User: The target is large ribosomal subunit protein eL14 from Gastropoda, and the binder is a 63-residue minibinder.
Target sequence: MGKLDTYKLYDRVVEVGRVVFIAFGPDRGKVAVIVDIIDQNRALIDGPATGVTRKEIGFKAIHLTKFKVNIQKNIGTPALKKLWVREKMDEKWSETAWAKKLLSRQRREKMTDFDRFKVLKAKQARTRLINEEYSKLKSAAASSKSKKTKKSTKAKK
Starting binder sequence: SEAARRRAKMMARINLRMGQKGARMEIEETREDGSYSEREKRRIIRAYRMIYAELERMLQGLN

Structure prediction before any mutation:
């Protein structure tokens, strides 16, 4: 598709069940699943099939992947492991890590006039995704949101 | 109610900040990519800076 350079900017959101790659820390290089979101800076992760014990981790230390496991918040570790194996997530992750490196090389080699198009397309998709998230938040708690309405009108530009 | 409202606002902030992180990473990767001409780098970086700025406006609108 025409969003290879920036597709992870809008296809991937922080949510329960999102598979993440750990970029820094003792579990560097491993993947885990977001089990809960603790605060603005941290999530609770668990990767029983990948050797990551259930722990808190900062969003700065992780990268979002395109994979998601359908789980309930605070799922038990044994149940999460079963779902991970059923989904064949180890195999999917292996392909993604390799494909990610291959995609980066193809981007360099193809050196494309499409880069402006891809970025513009990602911008449009990201704005749509963020607006959809906002709409869900507004309808869930619609009784007292006057200040957001003013700011969202200004941001439409 | 109050807790749910606070959590929903928190989620919006998290996702907007993760998008800004992504845009910043793309800018840095573009700067180091020897396969682009300097003119191409400037165009791509400008587009990501526009995305970053739009996300910043949305973050400020949450307050």
């Amino acid at each position: 598709m025409g969003k290879l350079d920036t597709y992870k900017l809008y296809d991937r959101v922080v949510e329960v069940g999102r598979v993440v790659f750990i970029a820094f820390g003792p579990d560097r290089g491993k993947v885990a699943v977001i089990v809960d979101i603790i605060d603005q800076n941290r999530a609770l992760i668990d990767g029983p099939a990948t050797g990551v014990t259930r722990k808190e981790i900062g969003f700065k230390a992780i990268h979002l992947t395109k994979f998601k496991v359908n789980i309930q918040k605070n799922i038990g570790t044994p149940a999460l492991k079963k779902l991970w194996v059923r989904e064949k997530m180890d195999e999917k992750w292996s392909e993604t890590a390799w494909a990610k490196k291959l995609l980066s090389r193809q981007r360099r080699e193809k050196m494309t006039d499409f880069d402006r198009f891809k970025v513009l397309k990602a911008k449009q998709a990201r704005t749509r995704l963020i607006n959809e998230e906002y709409s869900k938040l507004k309808s869930a708690a619609a009784s007292s949101k006057s200040k957001k309405t003013k700011k969202s009108t200004k941001a439409k530009k | 109610s109050e807790a749910a409202r606070r959590r929903a606002k928190m989620m919006a902030r998290i996702n907007l900040r993760m998008g800004q992180k992504g845009a910043r990473m793309e800018i840095e990767e573009t700067r180091e990519d020897g396969s682009y001409s300097e003119r191409e780098k400037r165009r791509i970086i400008r587009a990501y800076r526009m995305i970053y700025a739009e996300l910043e406006r949305m973050l400020q609108g949450l307050n």
Structures and binding outcomes here are all computed, not measured, and may be mistaken. Taking the starting design as the parent, does the mutant with p.Ile14Asn, p.Met25Leu, p.Glu26Asp and p.Leu62Asp leave binding intact?

Model: No, it is predicted to impair binding. In the parent, Ile14 on helix 1 lies against the target's Val14, Gln40 and Phe59, and Met25 sits against the target's His63. Glu26 and Leu62 have no steady contact. The mutant yields no reliable pose, so its new contacts are unknown. Polar Asn probably suits the greasy Val14 and Phe59 poorly, but four replacements came together and none can be singled out. The parent stays.

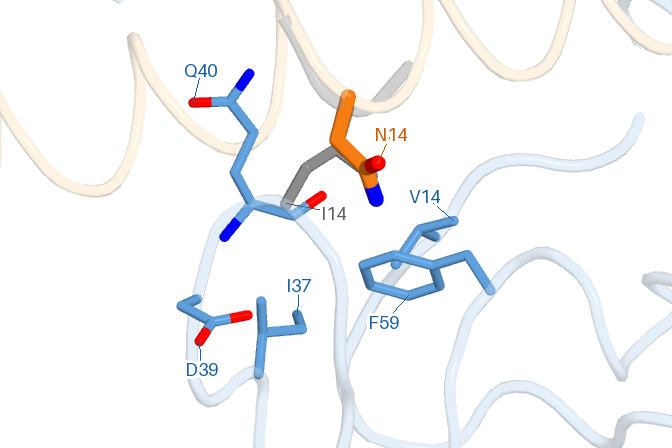
Binder p.Ile14Asn, old side chain gray and new one orange, laid onto the parent's pose beside target residues Val14, Ile37, Asp39, Gln40 and Phe59 in blue. Throughout, dashed lines are the polar contacts of just the one model drawn; the text follows the consensus of the predictions, so the two can differ.

User: How would p.Glu29Ser, also on helix 1, change the interaction with the target?

Model: It likely wouldn't change it, by the prediction. Neither Glu29 nor Ser29 holds a steady target contact, which fits the flat result. The pose shifts a little, and the binder's Met11 gains a contact with the target's Val14. The parent stays.

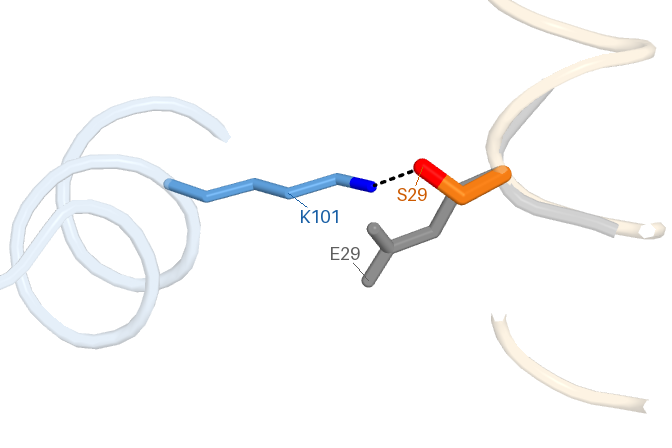
Binder p.Glu29Ser, with the old binder laid onto the new pose, and target residue Lys101.

User: Does p.Gly61Asp, near the end of helix 2, give this binder better affinity for the target than the parent has?

Model: No, the predicted affinity is about equal. Position 61 has no steady target contact before or after, so the added negative charge apparently has little to act on. The pose shifts, and the parent is kept.

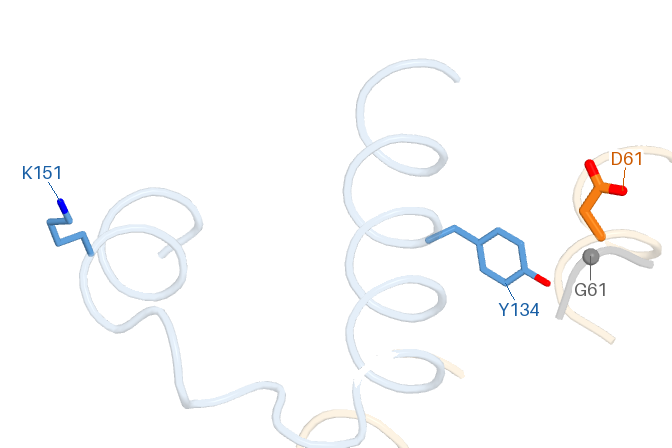
Binder p.Gly61Asp, with target residues Tyr134 and Lys151.

User: Does p.Ala8Ile, early in helix 1, leave binding intact?

Model: Yes, it is predicted to be essentially untouched. Ala8 reaches nothing steadily, while the larger Ile8 rests against the target's Leu137. That is a sensible greasy pairing, yet it seems to add little overall. The parent stays.

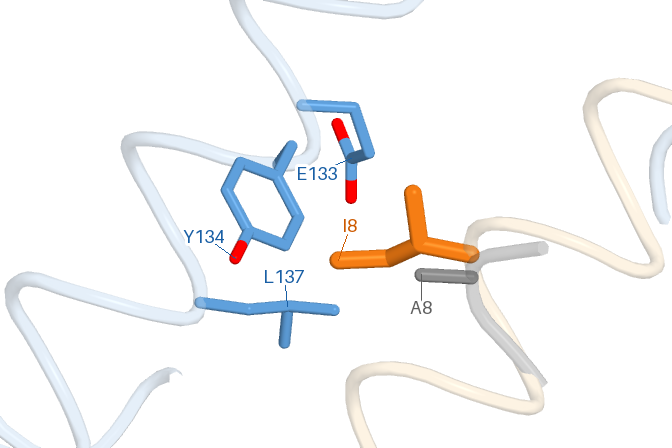
Binder p.Ala8Ile, with the old binder laid onto the new pose, and target residues Glu133, Tyr134 and Leu137.

User: How would p.Arg7Val, p.Ala8Lys and p.Tyr48Glu together change the interaction?

Model: They would weaken it, according to the prediction. Tyr48, on helix 2, covers the target's Thr6 and Leu9 in the parent; Arg7 has only a marginal contact with the target's Ile37, and Ala8 has none. The mutant has no dependable pose. Swapping an aromatic ring for a charged Glu beside Leu9 is a plausible cause, though the trio can't be separated. The parent stays.

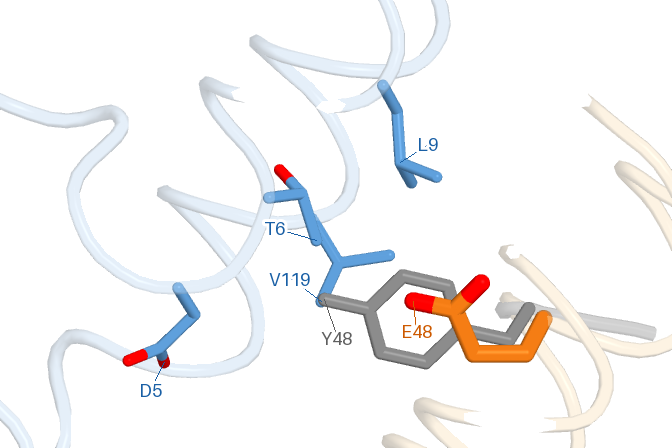
Binder p.Tyr48Glu laid onto the parent's pose, with target residues Asp5, Thr6, Leu9 and Val119.

User: Does the mutant with p.Ala12Val, p.Tyr36Arg and p.Glu54Leu have better affinity than the parent?

Model: No, poorer affinity is predicted. Ala12 on helix 1, Tyr36 in the loop and Glu54 on helix 2 all lack steady target contacts in the parent, and the mutant's pose can't be trusted. The contacts therefore don't explain the loss. The parent stays.

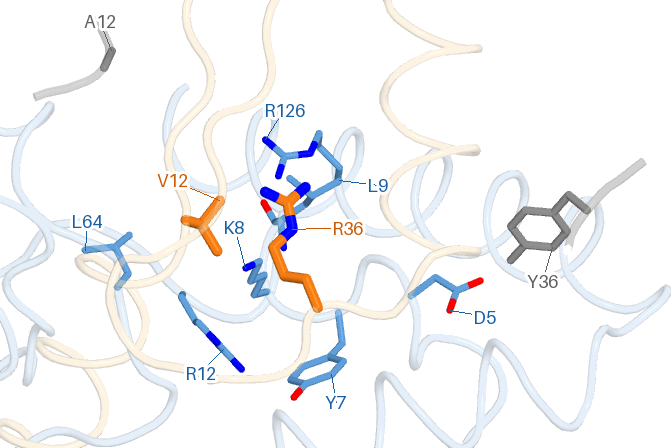
Binder p.Tyr36Arg and p.Ala12Val laid onto the parent's pose, with target residues Asp5, Tyr7, Lys8, Leu9, Arg12, Leu64 and Arg126.

User: Does combining p.Gly19Arg and p.Lys21Arg on helix 1 with p.Gly34Asp in the loop leave binding intact?

Model: Yes, and it is predicted to improve it. Gly19 only grazes the target's Leu9; Arg19 lies along Leu9 and Tyr10 and hydrogen-bonds to Leu9's backbone. Lys21 gives up hydrogen bonds to the backbone of the target's Phe59 and Ile62, and Arg21 rests on Lys60 instead. Asp34 makes no steady contact. Elsewhere, the binder's Glu26 forms a salt bridge with the target's Lys8, Met11 meets Val14 and Ala47 meets Leu4. Arg19's longer side chain probably helps, but the three replacements aren't separated. All three carry forward in the new parent.

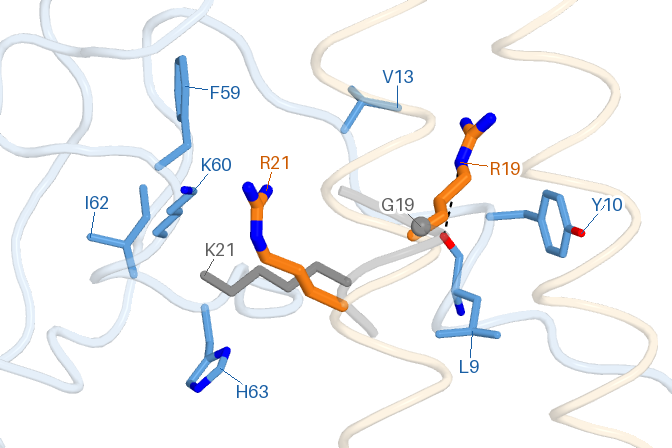
Binder p.Lys21Arg and p.Gly19Arg, with target residues Leu9, Tyr10, Val13, Phe59, Lys60, Ile62 and His63.

User: From that parent, how would p.Arg13His, p.Glu26Asp and p.Leu55Ile change the interaction?

Model: They would weaken it, the model predicts. The pose is different: Asp26 pairs with the target's Arg126 rather than Lys8. Position 13 has only a slight contact with Gln40 either way, and Ile55 loses Leu55's faint touch on Tyr10. Asp keeps the negative charge but is shorter than Glu, which may matter here; the joint test leaves that open. The parent stays.

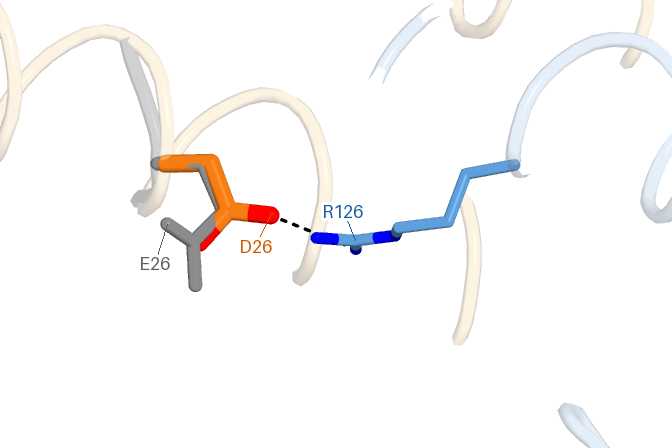
Binder p.Glu26Asp, with the old binder laid onto the new pose, and target residue Arg126.

User: Does the mutant with p.Arg13His, p.Ile14Tyr, p.Asn15Tyr and p.Met25Ser, all on helix 1, have better affinity than the parent?

Model: No, much poorer affinity is predicted. In the parent, Ile14 touches the target's Val14, Gln40 and Phe59. Asn15 sits against Val13 and Val14 and hydrogen-bonds to Val14's backbone, while Met25 covers His63. No credible pose emerges for the mutant. Two bulky Tyr side chains may crowd this close-fitting stretch, though the share of each replacement is unknown. The parent stays.

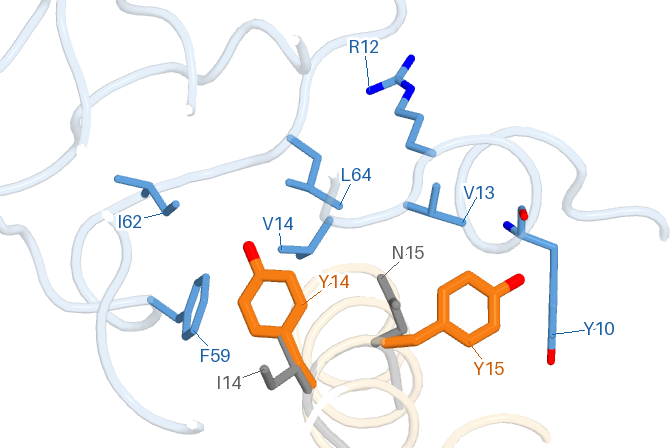
Binder p.Ile14Tyr and p.Asn15Tyr laid onto the parent's pose, with target residues Tyr10, Arg12, Val13, Val14, Phe59, Ile62 and Leu64.

User: Do p.Ile14Val, p.Glu26Tyr and p.Leu55Ile together leave binding intact?

Model: No, they are predicted to impair it. The smaller Val14 keeps all of Ile14's partners on the target: Val14, Gln40 and Phe59. Tyr26 gains contact with Leu4, Lys8 and Leu9 but gives up Glu26's salt bridge with Lys8, and Ile55 loses the light touch on Tyr10. The lost charge pairing is one likely factor, not a proven one. The parent stays.

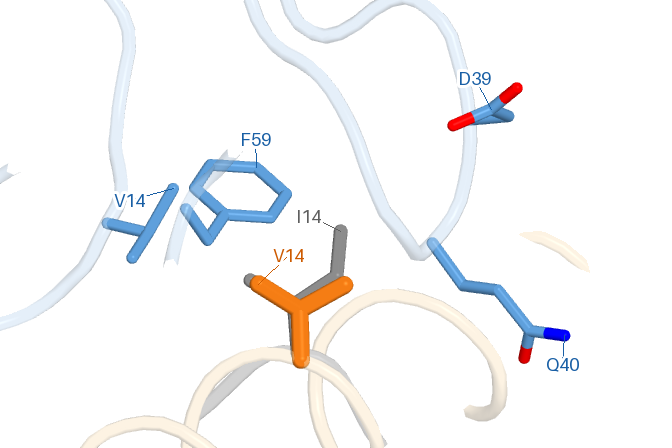
Binder p.Ile14Val, with the old binder laid onto the new pose, and target residues Val14, Asp39, Gln40 and Phe59.

User: How would p.Met25Arg on helix 1 change the interaction?

Model: It would strengthen it, by the prediction. Met25 only lies against the target's His63; Arg25 keeps that contact and adds a hydrogen bond to the same residue. A polar partner for His63 is the likely gain, and this replacement was tested alone. It carries forward in the new parent.

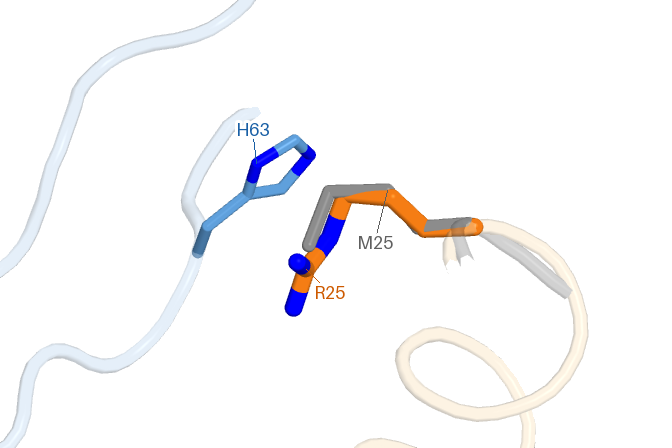
Binder p.Met25Arg, with the old binder laid onto the new pose, and target residue His63.

User: Does adding p.Met10Phe and p.Gly22Ala on helix 1, and p.Leu55Ala and p.Glu56Gln on helix 2, give better affinity than the parent has?

Model: Yes, better affinity is predicted. Met10 touches the target's Asp39 and Gln40; Phe10 also reaches Ile37, and its backbone hydrogen-bonds to Gln40. Ala22 makes firmer contact with Leu9 than Gly22 did. Ala55 loses a faint touch on Tyr10, and position 56 stays out of contact. Elsewhere, Ile51 gains Leu9 and Glu54 a hydrogen bond to Tyr10, while Arg19 loses its hydrogen bond to Leu9's backbone. Phe10's larger greasy surface may contribute, but the credit is shared. All four carry forward in the new parent.

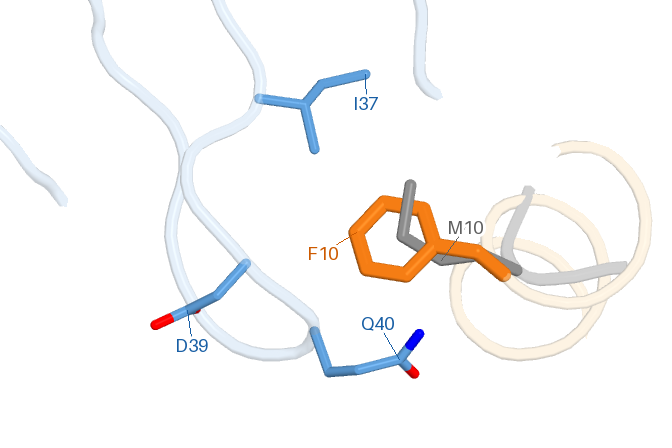
Binder p.Met10Phe, with target residues Ile37, Asp39 and Gln40.

User: Does the mutant with p.Phe10Met, p.Arg19Leu, p.Arg21Gly and p.Ala47Gly leave binding intact?

Model: No, it is predicted to impair binding severely. Met10 loses Ile37 and the backbone hydrogen bond to Gln40. Leu19 still meets the target's Leu9 and Tyr10, but Gly21 drops Lys60 and Gly47 drops Leu4. Contacts from the binder's Asp34, Ile44 and Tyr48 to Met111, Leu4 and Thr6 also disappear, though Met18 gains Ile62. Gly has no side chain to offer, which probably explains part of the damage. The parent stays.

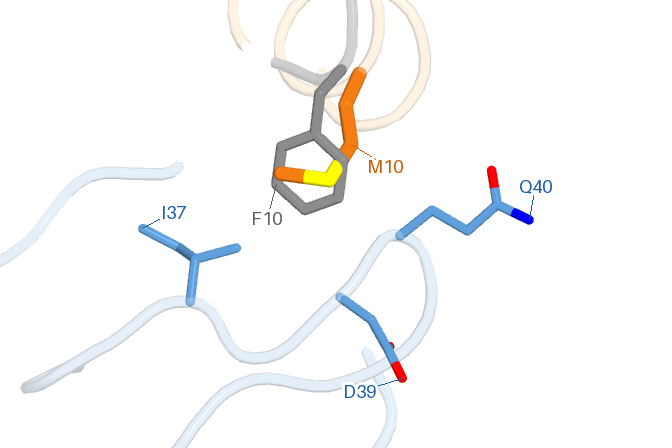
Binder p.Phe10Met, with the old binder laid onto the new pose, and target residues Ile37, Asp39 and Gln40.

User: How would p.Met11Trp, p.Arg13His and p.Arg21Asp, all on helix 1, change the interaction?

Model: They would weaken it greatly, the model predicts. In the parent, Met11 nestles against the target's Val14 and Ile37, Arg13 skims Gln40 and Arg21 rests on Lys60. The mutant has no pose worth reading. Trp may simply be too bulky for Met11's place, but the three replacements can't be told apart. The parent stays.

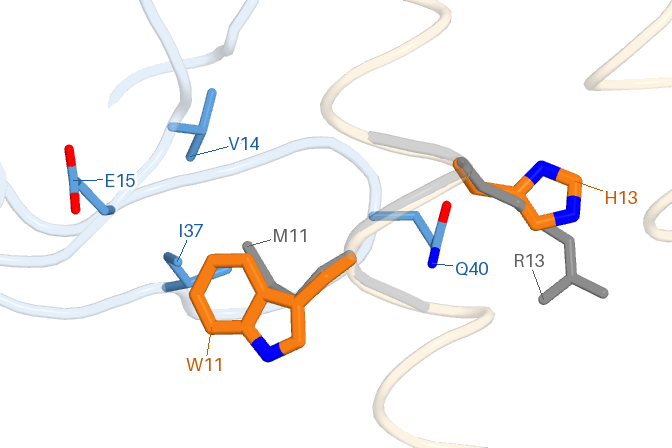
Binder p.Met11Trp and p.Arg13His laid onto the parent's pose, with target residues Val14, Glu15, Ile37 and Gln40.

User: Does the mutant with p.Phe10Met, p.Arg19Met, p.Arg21Lys and p.Ile44Leu have better affinity than the parent?

Model: No, poorer affinity is predicted. Met10 again lacks Ile37 and the backbone hydrogen bond to Gln40. Met19 keeps Leu9 and Tyr10, and Lys21 keeps Lys60 while adding hydrogen bonds to His63 and Ile62's backbone. Leu44, on helix 2, loses the target's Leu4. The loop also loses Asp33's salt bridge and Ser35's contact with Arg107, and Asp34's contact with Met111. Those losses may outweigh Lys21's gains, with no single replacement to blame. The parent stays.

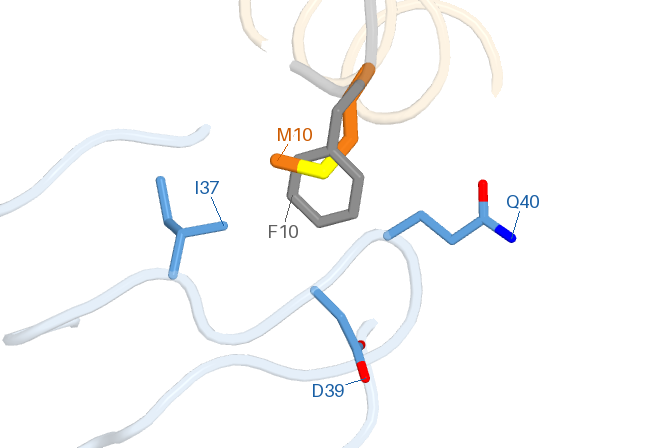
Binder p.Phe10Met, with target residues Ile37, Asp39 and Gln40.

User: Does p.Arg19Leu on its own leave binding intact?

Model: No, it is predicted to impair binding. Leu19 still touches the target's Leu9 and Tyr10, so the direct contacts don't explain the drop. Elsewhere, Asp34 loses Met111, Ile51 loses Leu9 and Glu54 loses its hydrogen bond to Tyr10, while Tyr36 gains Arg107. Losing Arg's charge and length may matter, but that is a guess. The parent stays.

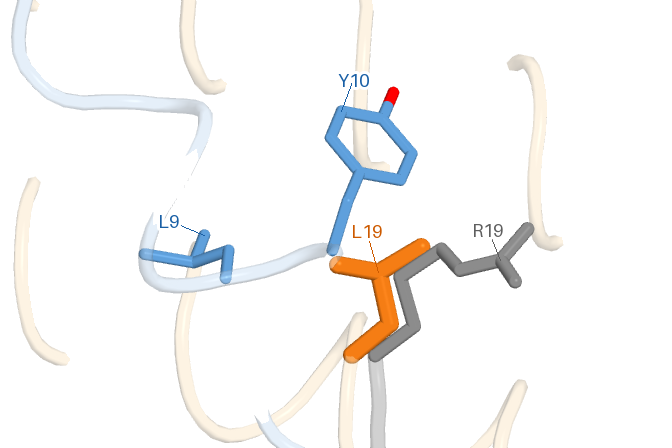
Binder p.Arg19Leu, with target residues Leu9 and Tyr10.

User: How would p.Tyr48Leu on helix 2 change the interaction?

Model: It would weaken it, by the prediction. Tyr48 covers the target's Thr6 and Leu9; Leu48 holds neither. The pose shifts, and contacts from the binder's Arg19 to Leu9, Asp34 to Met111 and Ile44 to Leu4 vanish. New salt bridges, Glu26 to Arg126 and Asp33 to Lys123, and a Tyr36 contact with Lys123 don't appear to compensate. Leu is greasy but lacks Tyr's aromatic ring, which is probably what this spot misses. The parent stays.

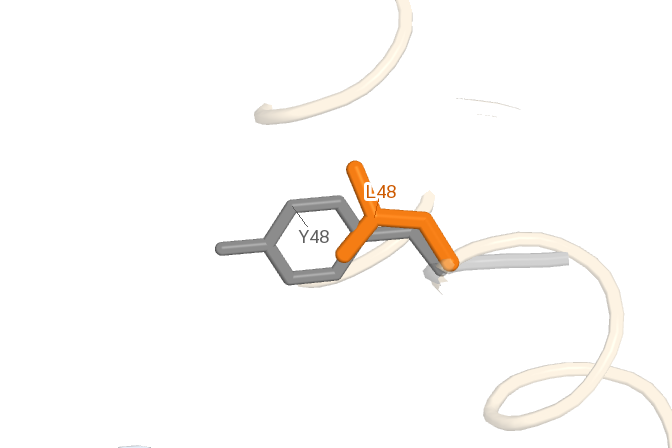
Binder p.Tyr48Leu, with the old binder laid onto the new pose and no target residue close enough to be drawn.

User: Which design is the best overall?

Model: The parent that came from p.Met10Phe, p.Gly22Ala, p.Leu55Ala and p.Glu56Gln, which also carries p.Gly19Arg, p.Lys21Arg, p.Met25Arg and p.Gly34Asp. Its predicted binding is far better than the starting design's.
Final binder sequence: SEAARRRAKFMARINLRMRQRAARREIEETREDDSYSEREKRRIIRAYRMIYAEAQRMLQGLN

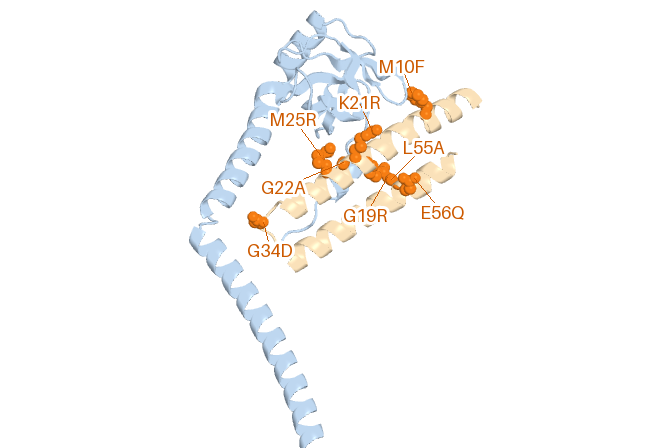
The whole final complex, target pale blue and binder pale orange, with the side chains that differ from the start as orange spheres.

User: What does this target want from a binder?

Model: The predictions favor a helix 1 that puts greasy side chains against the target's Val14, Ile37, Phe59 and Leu64: Phe10, Met11, Ile14 and Met18. Asn15 adds a hydrogen bond to Val14's backbone. Every mutant that altered Ile14 or Met11, or returned Phe10 to Met, fared worse, but always in company, so those preferences are likely rather than settled.

Further along helix 1, the clearest lessons come from single replacements: Arg at 25, which can hydrogen-bond to His63, and Arg rather than Leu at 19, beside Leu9 and Tyr10. Glu26 suits the positive Lys8; Asp and Tyr there appeared only in weaker combinations. Arg21 is favored less certainly, since Lys makes more hydrogen bonds there.

On helix 2, Tyr48 is favored over Leu against Thr6 and Leu9, and Glu there also came with a loss. Ile44, Ala47 and Ile51 add greasy contacts around Leu4 and Leu9, and Glu54 can hydrogen-bond to Tyr10. In the loop, Asp33 pairs with Arg107.

The predictions advise against polar or oversized side chains at 14, Gly at contact positions such as 21 and 47, and giving up Tyr48's ring. Changes at 29 and 61, away from the interface, appear to matter little.